User: My target is a response regulator receiver domain-containing protein from Cyclobacterium. Where does my minibinder sit on it?

Target: MEKRIFDLGGKKLLIVDDDPVVRLLLKITLTSWKNTLFEVAADGAAALKRVATTGYDLILMDLQMPVLDGFETARAIRSGQVGISNQNIPIIAISADLSEGAKAKCLHLGIDEFLLKPLDTTTLYGSIQFQLGDRLRPGNLG

Starting binder: MTKREKEALYVKEFLLQLLEEAGFLNGVSLRIVYKFYFIARNASDEEFAEIVESIKEETGVDLDLDDYDFLLN

Model: It covers a largely hydrophobic helical face, including target Val21, Leu24, Leu25 and Ile28, with salt bridges to target Arg23, Lys27 and Asp120. All structures and binding outcomes here are computed rather than measured.

User: With that binder as the template, what do L18A and S54R do?

Model: Predicted binding is sharply reduced. In helix 1, alanine shortens a side chain that rests on target Val21; in helix 3, arginine brings positive charge near target Lys27. Either could hurt, but the variant has no reliable pose.

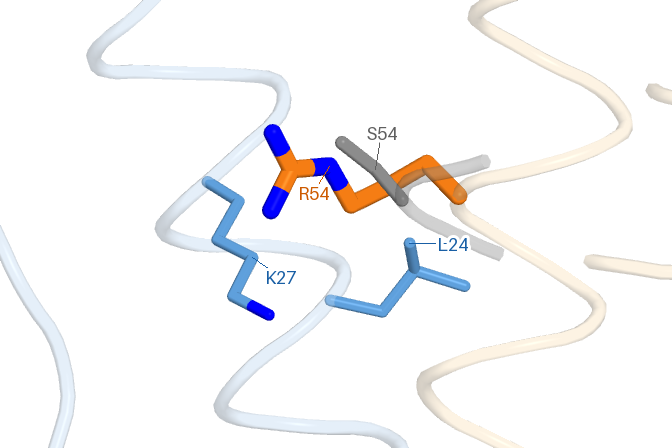
S54R near target Leu24 and Lys27, with the old side chain gray, the new orange and target residues blue. Here and below, any dashes link polar atoms that lie close in one sampled model; the discussion ignores those that don't recur across predictions.

User: What about I32F with I55F?

Model: This variant underperforms in silico. The template's Ile32 meets target Ile28, and its Ile55 meets target Leu24. The rings may be too bulky, though their placement is uncertain.

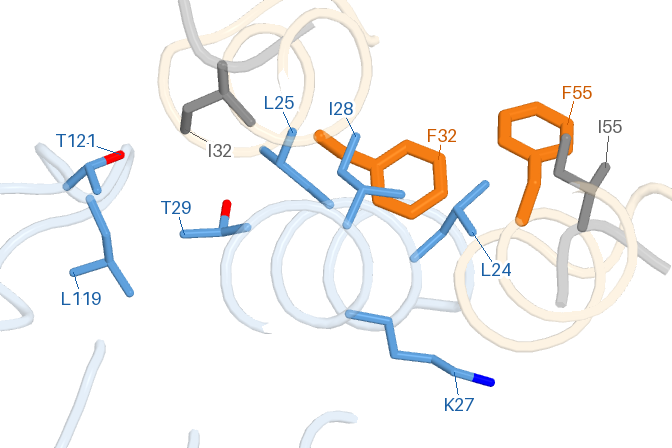
I32F and I55F overlaid on the template's pose, near target Leu24 and Ile28.

User: And A43M with E50R?

Model: Predicted affinity is much higher, making this the template. Neither original residue has a steady partner. Now the binder's loop residue Met43 grazes target Thr31, and its helix 3 Arg50 grazes target Thr31 and Phe38. Binder Leu15 and Ile51 gain packing against target Ile28, while binder Leu18 and Ile32 lose some packing, so a shifted fit may contribute.

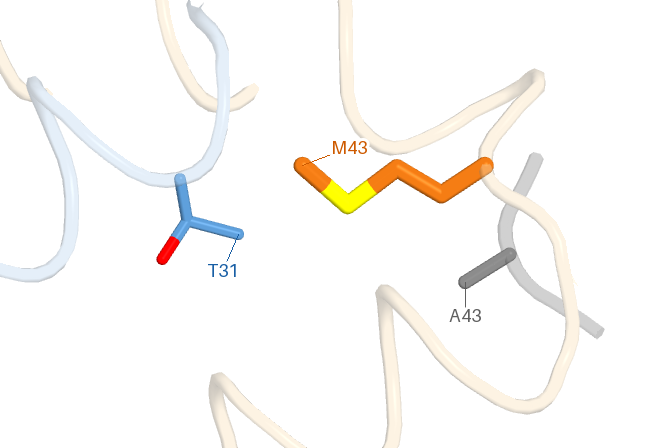
A43M beside target Thr31.

User: How do M43L and R50T compare?

Model: They are expected to reduce affinity. Binder Leu43 loses the light touch on target Thr31, and Thr50 no longer reaches target Phe38. Length may matter at this edge.

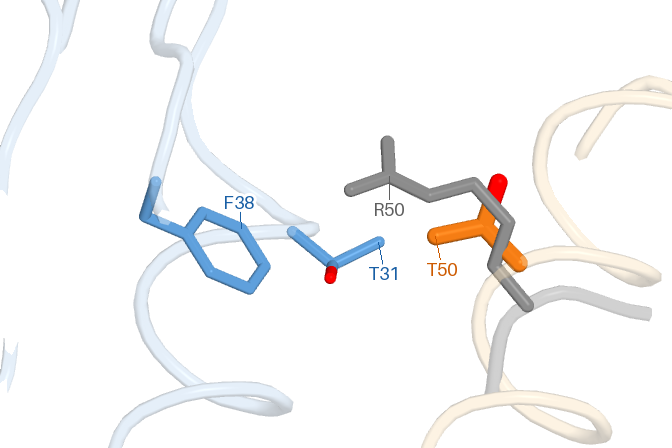
R50T near target Thr31 and Phe38.

User: What does S54A do?

Model: Predicted binding is essentially unchanged, so the template stays. Serine and alanine both lie against target Lys27, suggesting the hydroxyl is dispensable.

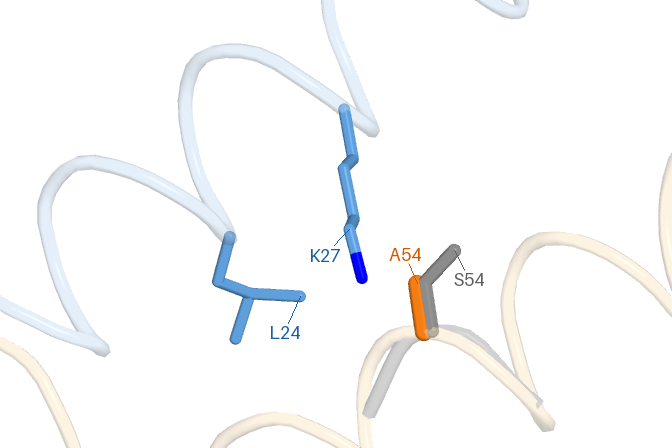
S54A beside target Leu24 and Lys27.

User: And I32Q with R50E?

Model: The pair is predicted to diminish binding. In helix 2, Gln32 replaces isoleucine's light contacts with closer packing and hydrogen bonds to target Thr29 and Thr121. However, binder Glu50 leaves the target, and binder Val28, Ile51 and Ser54 lose packing, which may outweigh those bonds.

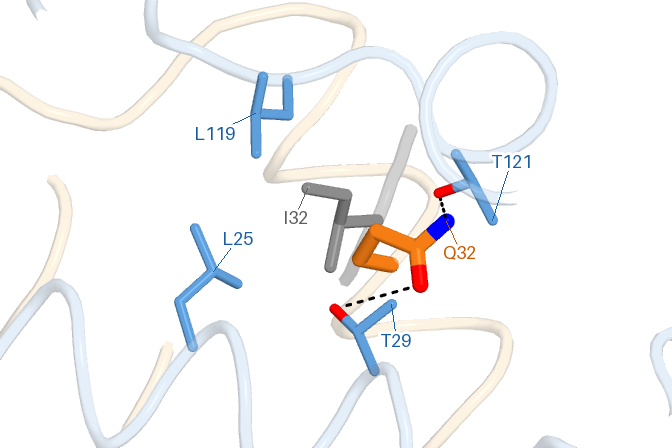
I32Q among target Leu25, Thr29, Leu119 and Thr121.

User: What about K35E?

Model: It outperforms the template in silico and replaces it. In helix 2, Lys35 only skims target Phe6, Thr121 and Thr122, whereas Glu35 hydrogen-bonds to target Thr121. A carboxylate is a good acceptor, which plausibly explains the gain.

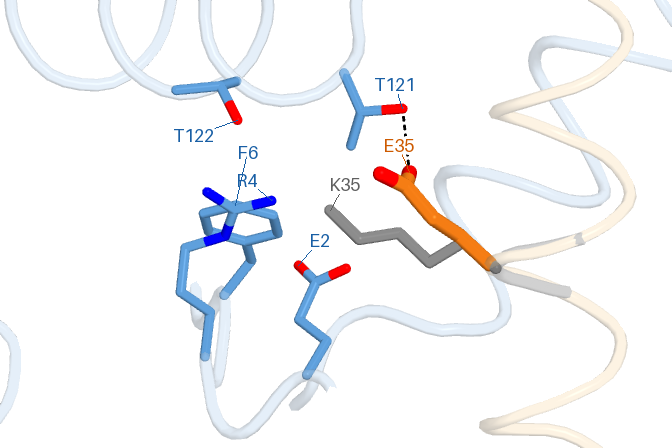
K35E near target Arg4, Phe6 and Thr121.

User: How do L19A and F38K fare?

Model: Predicted affinity is far lower, and no dependable pose emerges. Binder Leu19 covers target Leu25, while binder Phe38 has no steady target partner. Lost hydrophobic cover is plausible, but the lysine could also disturb the binder itself.

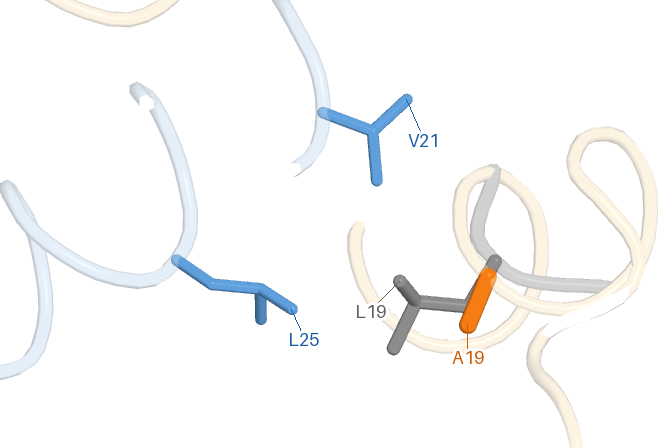
L19A overlaid on the template's pose, near target Val21 and Leu25.

User: And S29A with R50E?

Model: Predicted binding is reduced. Binder position 29 brushes target Leu25 either way, while Glu50 loses arginine's touch on target Phe38. This variant cannot separate their effects.

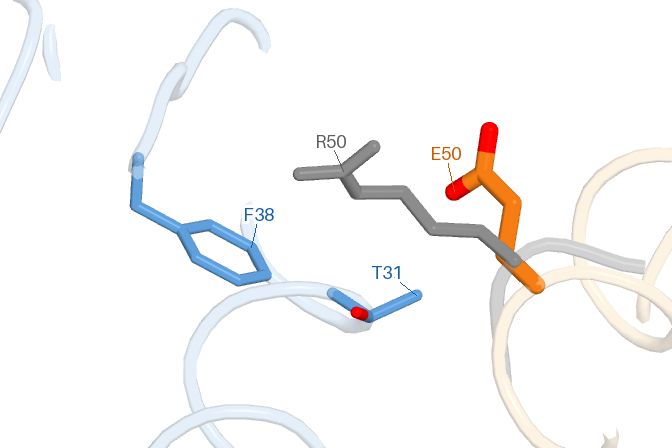
R50E near target Thr31 and Phe38.

User: What about E35K with R50E?

Model: Together they are expected to reduce affinity greatly. Binder Lys35 loses the hydrogen bond to target Thr121, Glu50 disengages from target Thr31 and Phe38, and binder Ile51 slips off target Ile28. Binder Leu18 regains target Val21, apparently without compensating.

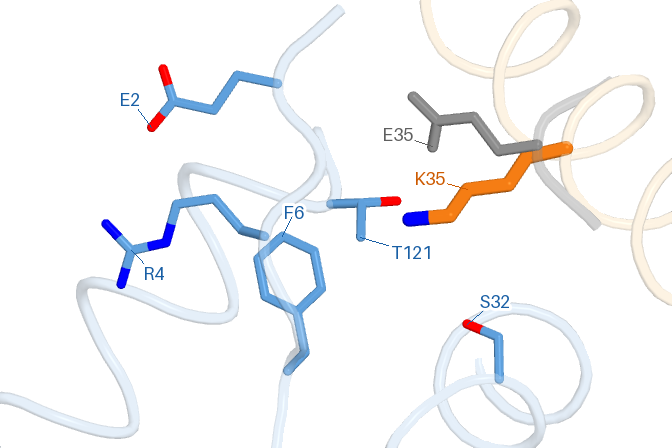
E35K near target Phe6, Ser32 and Thr121.

User: And V28Y with T59M?

Model: Predicted affinity is about level, and the template stays. Binder Tyr28 keeps target Pro118, trading target Asp120 for Leu25 and Leu119. Binder Met59 settles against target Val21 and Leu24, where threonine only grazes the latter. These gains may be offset as binder Leu15 loses target Leu24 and binder Glu35 loses its hydrogen bond.

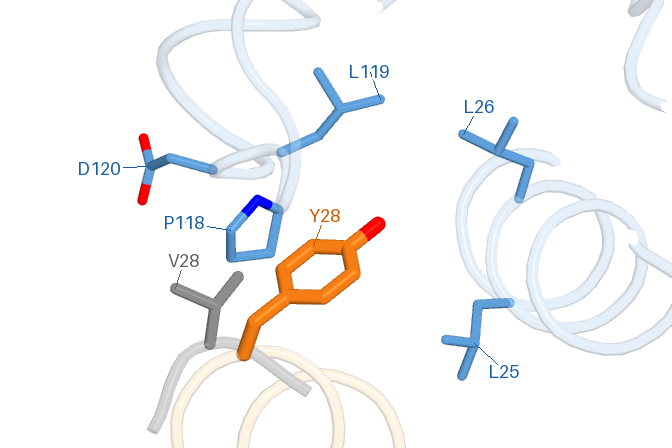
V28Y near target Leu25, Pro118 and Leu119.

User: What does R50E do alone?

Model: It underperforms in silico. Binder Glu50 still brushes target Thr31 but misses target Phe38. Arginine's reach, or a positive charge beside an aromatic ring, may explain the preference.

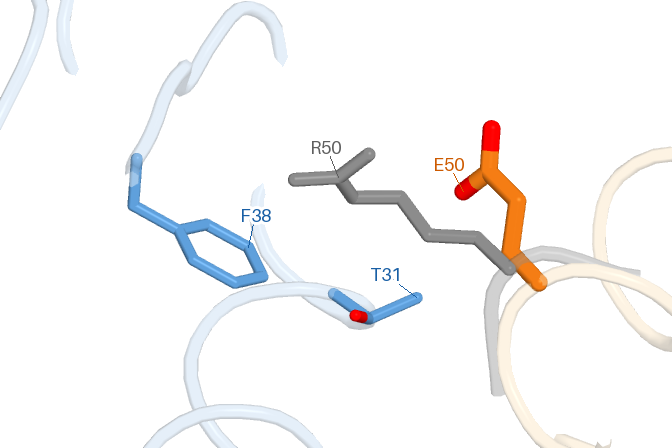
R50E beside target Thr31 and Phe38.

User: How about V28S with N42D?

Model: This pair is predicted to boost binding and becomes the template. Binder Val28 leans on target Pro118 and Asp120; serine keeps the proline contact and hydrogen-bonds to target Leu119's backbone. Binder Ser29 and Ile32 close onto target Leu25, though binder Leu15 leaves target Leu24. A small hydroxyl seems suited to this target loop, but binder Asp42, despite lacking steady target contact, may contribute.

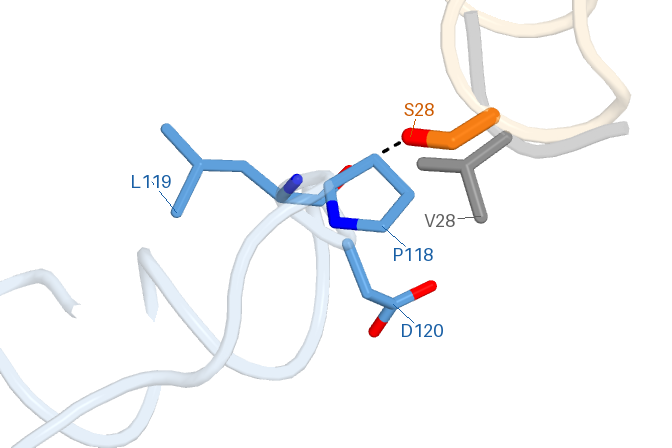
V28S beside target Pro118, Leu119 and Asp120.

User: What does F36V do?

Model: Predicted binding is greatly reduced. Valine still meets target Ile28, but binder Leu19 and Ser29 lose target Leu25, and binder Phe24 loses target Val22, while other contacts form. The ring may hold the surrounding packing in register.

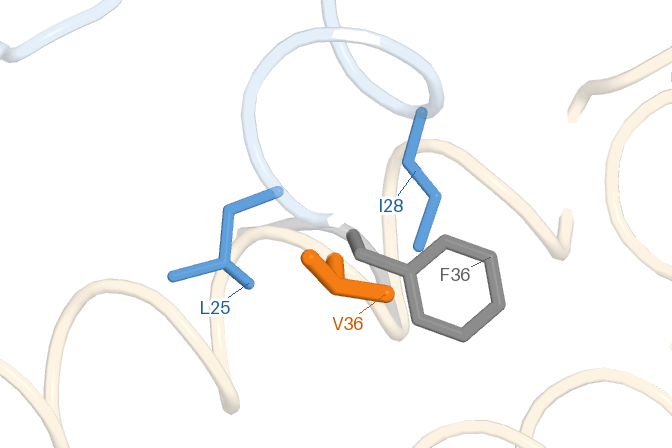
F36V near target Leu25 and Ile28, with the template overlaid on the new pose.

User: And I32E?

Model: It underperforms heavily in silico. Binder Glu32 trades packing against target Leu25 and Ile28 for hydrogen bonds to target Thr121. These probably cannot repay placing a charge against a hydrophobic patch.

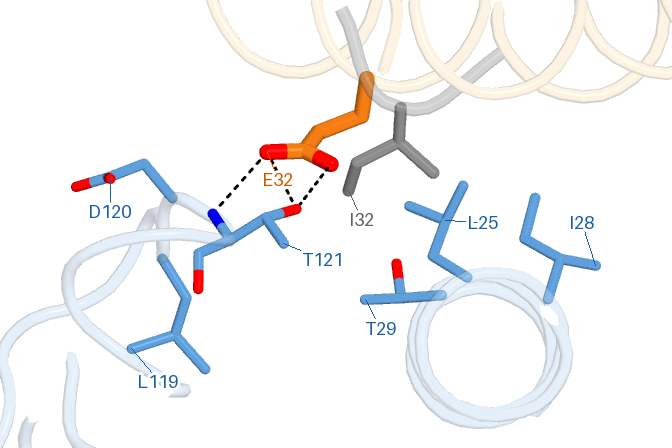
I32E among target Leu25, Ile28 and Thr121.

User: What about I32E with F36L?

Model: Predicted affinity is far lower. Binder Leu36 contacts target Leu25 and Ile28, but binder Glu32 loses target Ile28, and binder Leu19 and Ser29 lose target Leu25. Since I32E alone is costly, leucine's own effect is unclear.

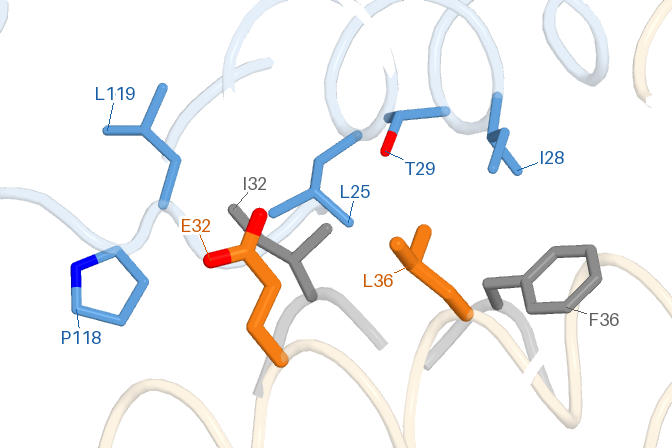
I32E and F36L near target Leu25 and Ile28, with the template overlaid on the new pose.

User: And L15I with E58W?

Model: They are predicted to diminish binding severely, leaving the pose uncertain. Tryptophan cannot reproduce binder Glu58's salt bridges to target Arg23 and Lys27, and isoleucine's branching may disturb binder position 15's fit against target Ile28.

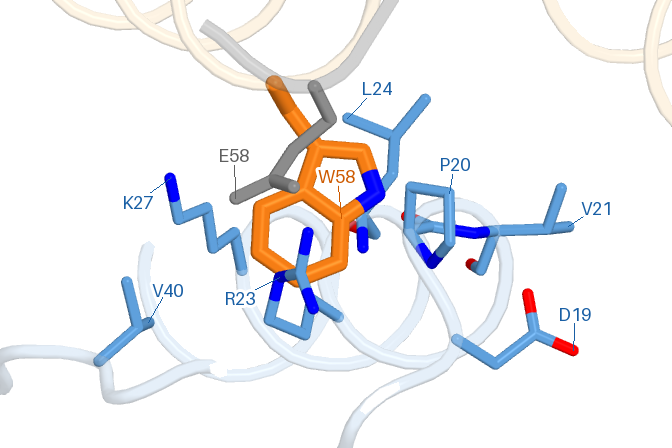
E58W overlaid on the template's pose, near target Arg23, Leu24 and Lys27.

User: Which design is best overall?

Model: The variant carrying V28S, K35E, N42D, A43M and E50R, whose predicted binding is greatly improved over the start.

Its sequence: MTKREKEALYVKEFLLQLLEEAGFLNGSSLRIVYEFYFIARDMSDEEFARIVESIKEETGVDLDLDDYDFLLN

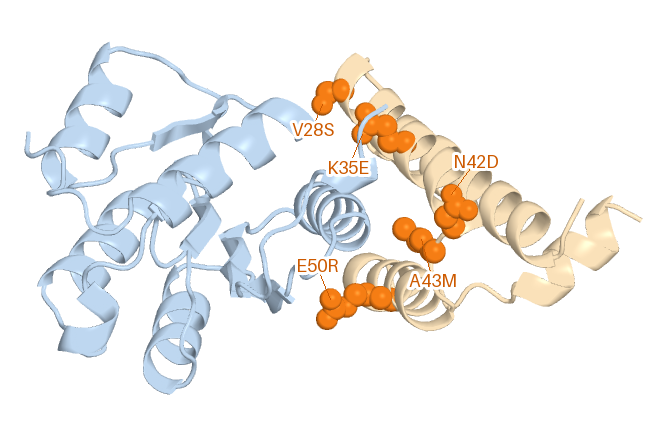
The final complex, with the target pale blue, the binder pale orange and side chains differing from the start as orange spheres.

User: What does this target want from a binder?

Model: The predictions favor a hydrophobic centre, with binder Leu15, Leu19, Ile32, Phe36, Ile51 and Ile55 covering target Leu24, Leu25 and Ile28. Around it, they favor an acceptor at binder position 35 for target Thr121 and arginine at 50 near target Phe38. Paired changes also suggest serine at 28 for the target's loop backbone, methionine at 43, and glutamate at 58 for target Arg23 and Lys27.

They disfavor glutamate at binder positions 32 or 50, and shrinking binder Phe36 to valine. New hydrogen bonds appear useful at the rim, provided the central packing survives.